# Side-chain fit in a minibinder against CmtR

The site on CmtR, an HTH-type transcriptional regulator from Pseudomonadota, posed the problem of covering a mostly nonpolar, mostly helical surface that also carried an arginine and a few polar groups. Burying hydrocarbon is generally favorable, but a polar group stripped of its water needs a new partner. A 66-residue minibinder was varied against this site, one mutation at a time. All structures and binding changes described here were computed by a model, and none was measured.

Target sequence: MAECLRNLDELSFDLAAEKELAYYAKALAHPARIRLLTVLAAGGCLGSDLVEQLGLAQSTVSEHLRILREAGFVHAEVQHPRTCFSLKPEAVARARELLALMLEQ

Starting binder sequence: MNLEELEREYERIKKEFEEGKDAKDTLREFIDLLDEINEEGKKNPKALGLGFFAIVLGIAALAAMQ

Backbone model:
Amino acid sequence: MAECLRNLDELSFDLAAEKELAYYAKALAHPARIRLLTVLAAGGCLGSDLVEQLGLAQSTVSEHLRILREAGFVHAEVQHPRTCFSLKPEAVARARELLALMLEQ
Amino acid sequence: MNLEELEREYERIKKEFEEGKDAKDTLREFIDLLDEINEEGKKNPKALGLGFFAIVLGIAALAAMQ
């Protein structure tokens, strides 16, 4: 049964947390990015390994990596002449915290 | 929990959600699973890969709560 709220003034929202969770959700909303994160978790770290595992163009993988880095899921370390990518475990912990906050709203 | 146990729990929660389990209960279970994943991830980074799947389904459960 769907009911309209009668007194919206009693609602309490954490706007910053909502925006942060939405940002995480947007970054994860692509199957290639999920696979990329899985490969990184398994120990693949070089851009060439990621391109091979995903079967995508290098420029496409680079764009996915950029999106994940900006969202905080991936760290890039330059080890000239290559770049090594790794997961940021803090992002998984933070996403869990955000989901818990949303559950309790 | 080790990675194999975490994978089994993930699949159980996912299957129950697909079979119509209450979305709020499902979200709570994914949050609990993420706690276990984060603990295992400290010593086995492969567990974090499962965490991203659990986050996605947790978000789906949140969207279904209304």
């Amino acid at each position: 049964m769907a009911e309209c709220l009668r007194n919206l003034d009693e609602l309490s929202f954490d706007l910053a947390a909502e925006k942060e969770l939405a940002y995480y959700a947007k970054a994860l909303a692509h199957p290639a990015r999920i696979r990329l994160l899985t490969v990184l978790a398994a120990g693949g770290c070089l851009g060439s390994d990621l391109v091979e595992q995903l079967g995508l163009a290098q420029s496409t993988v680079s764009e996915h990596l950029r999106i994940l880095r900006e969202a905080g899921f991936v760290h890039a370390e330059v080890q000239h002449p290559r770049t090594c990518f790794s997961l940021k475990p803090e992002a998984v912990a933070r996403a869990r915290e955000l989901l818990a906050l949303m559950l309790e709203q | 929990m080790n990675l194999e146990e975490l994978e089994r729990e993930y699949e159980r929660i996912k299957k129950e959600f697909e079979e119509g389990k209450d979305a709020k209960d499902t979200l709570r279970e994914f949050i609990d699973l993420l706690d276990e994943i984060n603990e295992e991830g400290k010593k086995n980074p492969k567990a974090l890969g499962l965490g991203f799947f659990a986050i996605v389904l947790g978000i789906a459960a949140l969207a279904a709560m209304q």

In the starting model, the binder's second helix lay along the target helix that includes Val92 through Leu103. Its third helix covered an adjoining surface that included target Leu21, Leu28, Leu37, Phe73 and Leu87. Each mutation was made in the working design, meaning the best binder up to that point, and was judged against it.

## 1. p.Leu34Phe

The p.Leu34Phe variant's predicted engagement with the target faded sharply. Binder Leu34, in the second helix, had rested against target Arg96, which also formed a salt bridge with binder Asp35. With phenylalanine, the model found no reliable placement for the binder. A rigid ring may have been too bulky beside the arginine, and the starting sequence remained the working design.

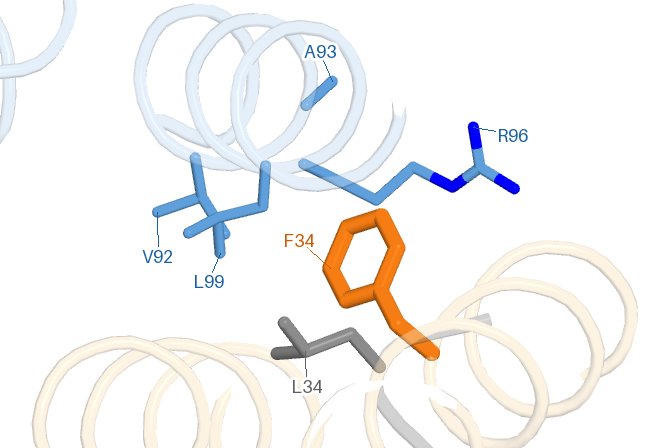
Binder p.Leu34Phe is shown with the old side chain in gray, the new one in orange, and target Val92, Ala93, Arg96 and Leu99 in blue. Dashes in these pictures mark polar contacts in a single prediction; the description keeps to bonds found in a majority of the models.

## 2. p.Leu48Val

Upon p.Leu48Val, the complex was predicted to form about as readily as before. Binder Leu48, in the third helix, had touched target Leu87, Pro89 and Val92, and the shorter valine let go of Val92. Farther along, binder Phe52 gained target Ala91, binder Phe53 moved from target Ile34 to Thr38, and binder Ile55 and Val56 lost target Leu28. The gains may have offset the losses. The mutation was not carried forward.

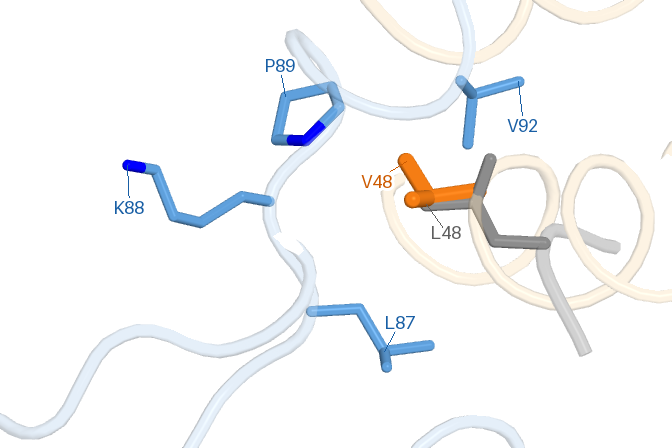
Binder p.Leu48Val is shown with target Leu87, Lys88, Pro89 and Val92.

## 3. p.Ile59Tyr

The computed effect of p.Ile59Tyr on binding was negative. Binder Ile59, in the third helix, had sat against target Leu21 and Ala25, whereas the tyrosine variant could not be positioned with confidence. Neither target side chain can hydrogen-bond to a hydroxyl, so tyrosine's polar tip, its size or both may have suited the patch poorly. Isoleucine stayed.

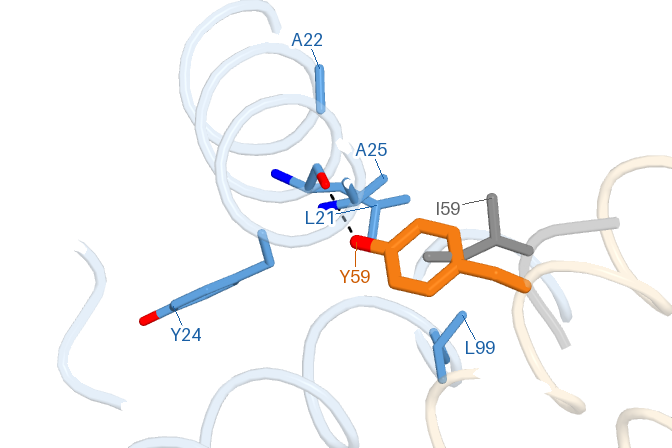
Binder p.Ile59Tyr is shown with target Leu21, Ala22, Tyr24, Ala25 and Leu99.

## 4. p.Leu34Val

When the binder took on p.Leu34Val, its expected engagement was severely impaired. Leucine had packed against target Arg96, but valine left no trustworthy complex to inspect. Since a smaller residue had now fared badly along with a larger one, bulk alone could not be the explanation. The position probably depended on leucine's particular reach and shape, and leucine was retained.

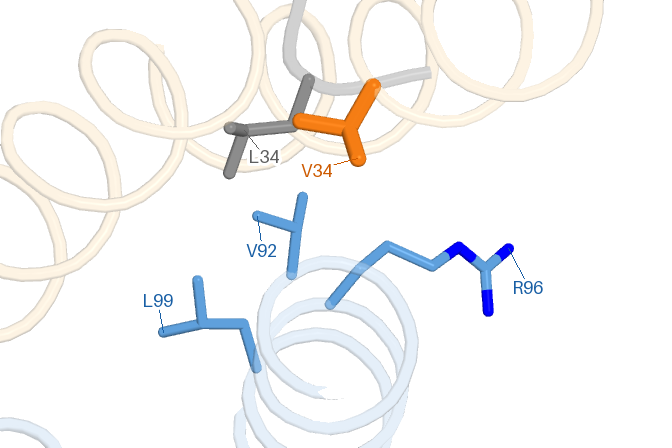
Binder p.Leu34Val is shown with target Val92, Arg96 and Leu99.

## 5. p.Gly58Leu

The p.Gly58Leu variant's modelled engagement fell steeply. Binder Gly58, in the third helix, had only grazed target Leu99, and with leucine the binding arrangement became uncertain. A faint contact need not mean there is room to fill: the absence of a side chain may have been what let the helices lie close together. The working design kept glycine.

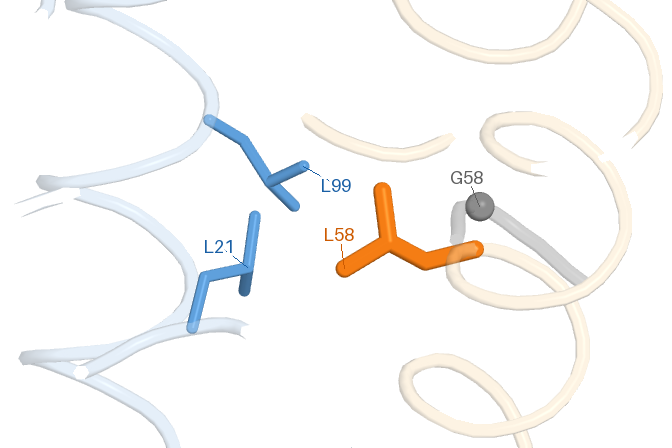
Binder p.Gly58Leu is shown with target Leu21 and Leu99.

## 6. p.Leu48Phe

Upon p.Leu48Phe, the complex was predicted to form far less readily. Leucine had fitted against target Leu87, Pro89 and Val92, where a strand leads through a loop into a helix. The phenylalanine variant had no dependable bound structure. Valine had been tolerated here, which suggested that this corner could accept a smaller side chain more easily than a broad ring. The mutation was dropped.

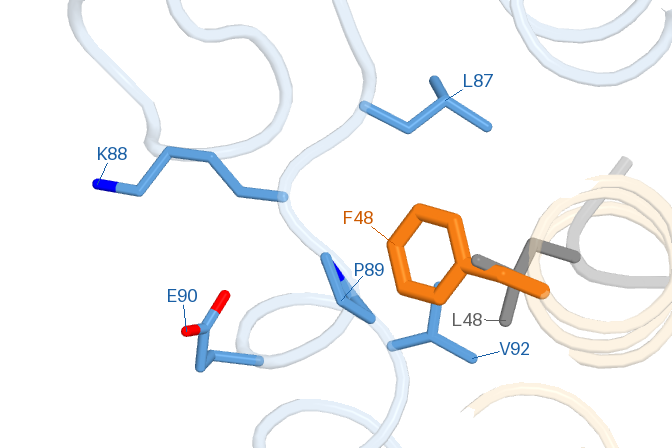
Binder p.Leu48Phe is laid onto the working design's pose, beside target Leu87, Lys88, Pro89, Glu90 and Val92.

## 7. p.Asn38Val

The predicted effect of p.Asn38Val on binding was essentially neutral. Binder Asn38, in the second helix, had lain against target Val92 and Ala93, and valine did the same. Exchanging an amide for a hydrocarbon of similar size brought no clear benefit, so size appeared to matter more here than polarity. Asparagine remained in the working design.

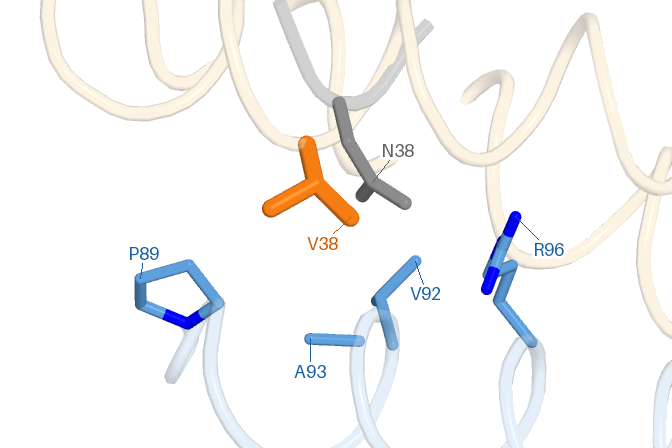
Binder p.Asn38Val is shown with target Pro89, Val92, Ala93 and Arg96.

## 8. p.Leu27Asp

With p.Leu27Asp in the binder, computed engagement was greatly impaired. Binder Leu27, in the second helix, had nestled against target Leu99 and Leu103, and the aspartate variant could not be placed reliably. The likely cost was twofold: nonpolar packing was removed, and a carboxylate would have had to shed water beside leucines that could not compensate its charge. Leucine was kept.

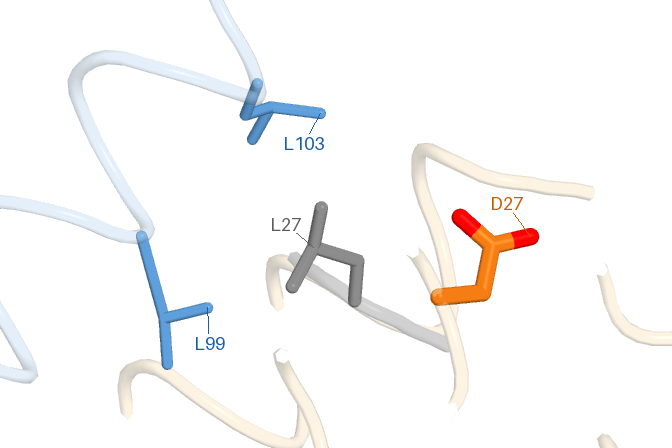
Binder p.Leu27Asp is laid onto the working design's pose, beside target Leu99 and Leu103.

## 9. p.Lys24Arg

The p.Lys24Arg variant's predicted engagement intensified. Binder Lys24, in the second helix, had leaned on target Leu103, near the end of the target chain. Arginine preserved that contact and added a hydrogen bond to the same residue's backbone. Both side chains are positive, so the gain plausibly came from the reach and hydrogen-bonding geometry of the guanidinium group. This variant became the working design.

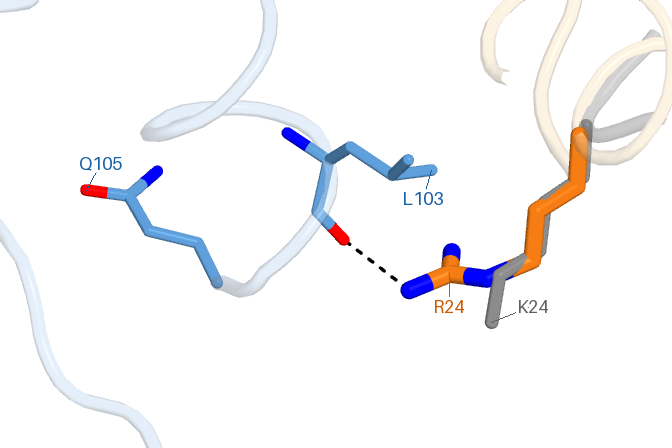
Binder p.Lys24Arg is shown with target Leu103 and Gln105.

## 10. p.Leu48Ile

Upon p.Leu48Ile, the complex was expected to form less readily. Isoleucine held on to target Pro89 but lost Leu87 and Val92. Binder Phe53 also lost target Ile34, and binder Ile55 and Val56 lost target Leu28. Branching next to the backbone could not be the whole reason, because the tolerated valine shares that feature. Valine, however, had kept target Leu87 and brought new contacts elsewhere, which may explain the difference. Leucine stayed.

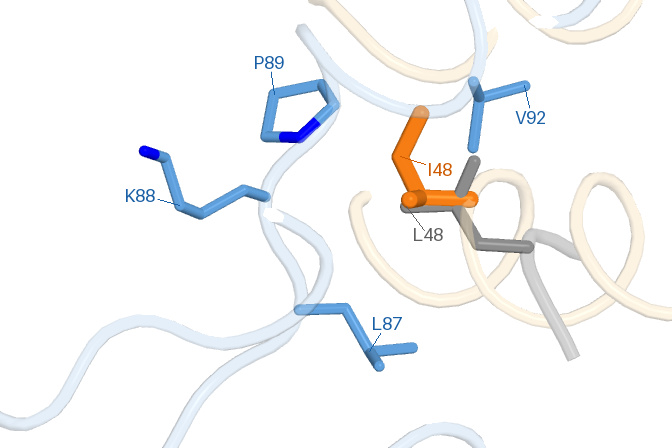
Binder p.Leu48Ile is shown with target Leu87, Lys88, Pro89 and Val92.

## 11. p.Asn38Trp

The modelled effect of p.Asn38Trp on binding was strongly negative. Asparagine had touched target Val92 and Ala93, but tryptophan touched only Ala93, and binder Leu48 also parted from target Val92. These modest changes did not fully explain so large a drop. The indole may have propped the surfaces apart where asparagine and valine both fitted. The mutation was set aside.

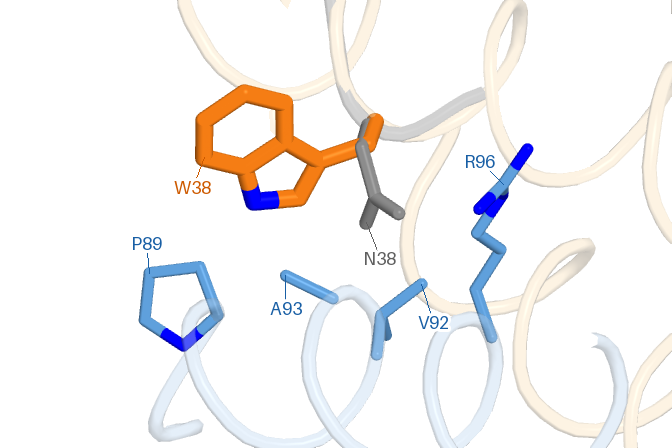
Binder p.Asn38Trp is shown with target Pro89, Val92, Ala93 and Arg96.

## 12. p.Ile59Lys

When the binder took on p.Ile59Lys, its predicted engagement was badly impaired. Isoleucine's packing on target Leu21 and Ala25 gave way to a complex too uncertain to interpret. Lysine would have brought a charge to a hydrocarbon patch. Together with the tyrosine result, this pointed to a preference for a compact, nonpolar side chain, and isoleucine was retained.

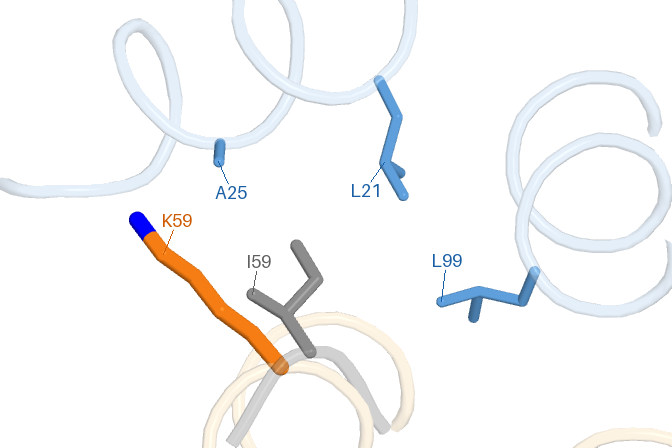
Binder p.Ile59Lys is laid onto the working design's pose, beside target Leu21, Ala25 and Leu99.

## 13. p.Leu34Tyr

The p.Leu34Tyr variant's computed engagement weakened greatly. Where leucine had lain against target Arg96, tyrosine gave no credible binding mode. Aromatic rings can stack favorably on arginine, but only if the geometry allows it. The results for phenylalanine, valine and tyrosine together implied a space closely matched to leucine, which stayed in place.

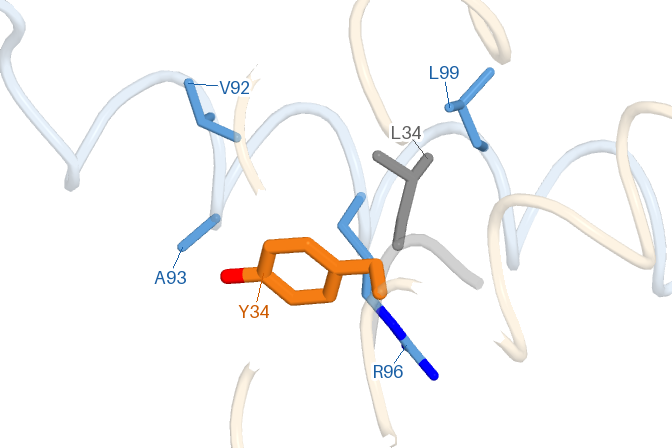
Binder p.Leu34Tyr is shown with target Val92, Ala93, Arg96 and Leu99.

## 14. p.Phe52Ile

Upon p.Phe52Ile, the complex was predicted to form much more readily. Binder Phe52, in the third helix, had contacted target Leu37, Phe73, Leu87 and Val92. Isoleucine kept target Leu37 and Phe73, gave up Leu87 and Val92, and reached Ile34, while neighboring binder Phe53 gained target Thr38. A smaller side chain that was still nonpolar may have let the helix settle better into this hydrophobic patch. The mutation joined p.Lys24Arg in the working design.

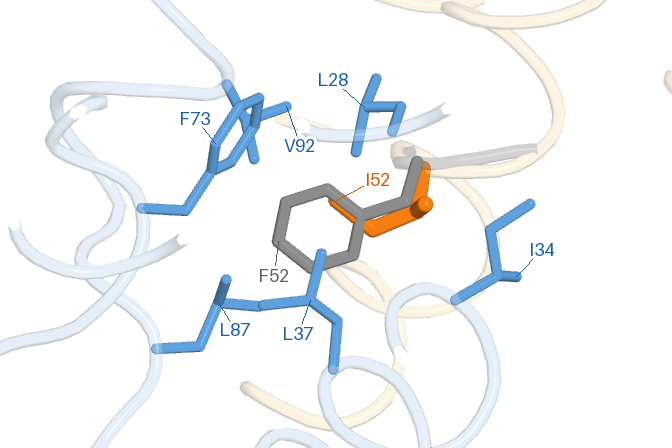
Binder p.Phe52Ile is shown with target Leu28, Ile34, Leu37, Phe73, Leu87 and Val92.

## 15. p.Phe53His

The expected effect of p.Phe53His on binding was positive. Binder Phe53 had rested on target Ile34 and Thr38. Histidine replaced that packing with a hydrogen bond to target Thr38, and binder Val56 picked up target Ile34. The imidazole probably helped by giving the threonine a polar partner, which a phenyl ring could not do. The mutation was carried into the working design.

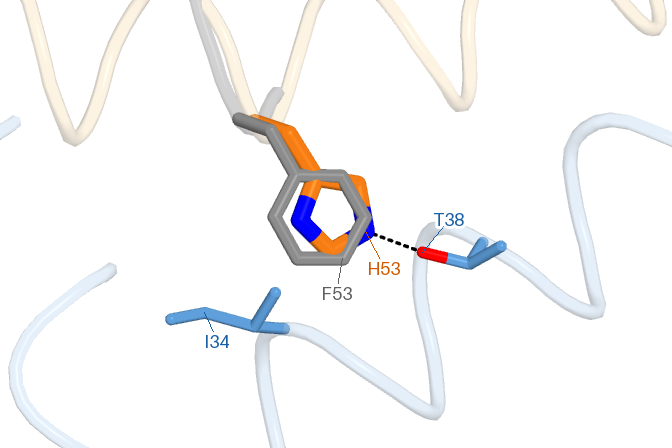
Binder p.Phe53His is shown with target Ile34 and Thr38.

## 16. p.Ile59Val

With p.Ile59Val in the binder, predicted engagement was roughly preserved. Isoleucine had packed against target Leu21 and Ala25, whereas valine only brushed those residues and target Leu99. Elsewhere, binder Lys46 gained a contact with target Ala42. Looser packing seemed easier to tolerate here than tyrosine's bulk or lysine's charge, but it offered no advantage and was not adopted.

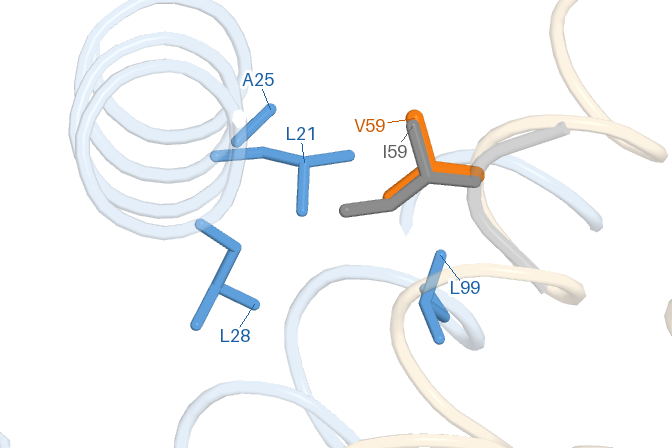
Binder p.Ile59Val is shown with target Leu21, Ala25, Leu28 and Leu99.

## The resulting design and the target's preferences

The best design overall was p.Lys24Arg/p.Phe52Ile/p.Phe53His. Its predicted binding was far better than that of the starting sequence, and its interface was modelled with confidence.

Final binder sequence: MNLEELEREYERIKKEFEEGKDARDTLREFIDLLDEINEEGKKNPKALGLGIHAIVLGIAALAAMQ

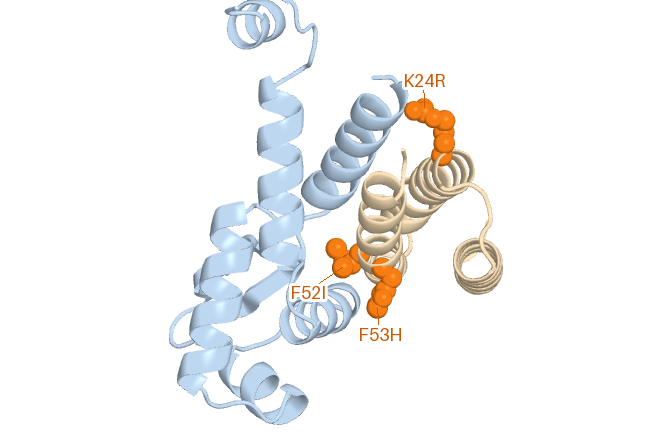
The whole complex is shown with the target in pale blue, the binder in pale orange, and the side chains of p.Lys24Arg/p.Phe52Ile/p.Phe53His as orange spheres.

The predictions favored an aliphatic core on two binder helices. On the second, binder Leu27, Ile31 and Leu34 covered target Arg96, Leu99, Ala100 and Leu103. On the third, binder Leu48 and Ile52 covered target Leu37, Phe73, Leu87, Pro89 and Val92, with Ile52 touching target Leu87 instead of Ile34 in the final model. Binder Ile55, Val56, Ile59 and Leu62 extended this surface toward target Leu21 and Met102. Binder positions 31, 55, 56 and 62 were never varied, so their roles rested on modelled contacts alone.

Polar side chains were favored where they had a partner: binder Arg24 at the backbone of target Leu103, and binder His53 at target Thr38. The salt bridge from binder Asp35 to target Arg96 was also present, though its contribution was untested.

On size and shape, the predictions favored leucine at binder position 34, leucine or valine at 48, isoleucine over phenylalanine at 52, glycine at 58, asparagine or valine at 38, and isoleucine or valine at 59. They argued against aromatic rings at binder positions 34, 38, 48 and 59, valine at 34, isoleucine at 48, leucine at 58, and charges facing the target's nonpolar patches from 27 or 59.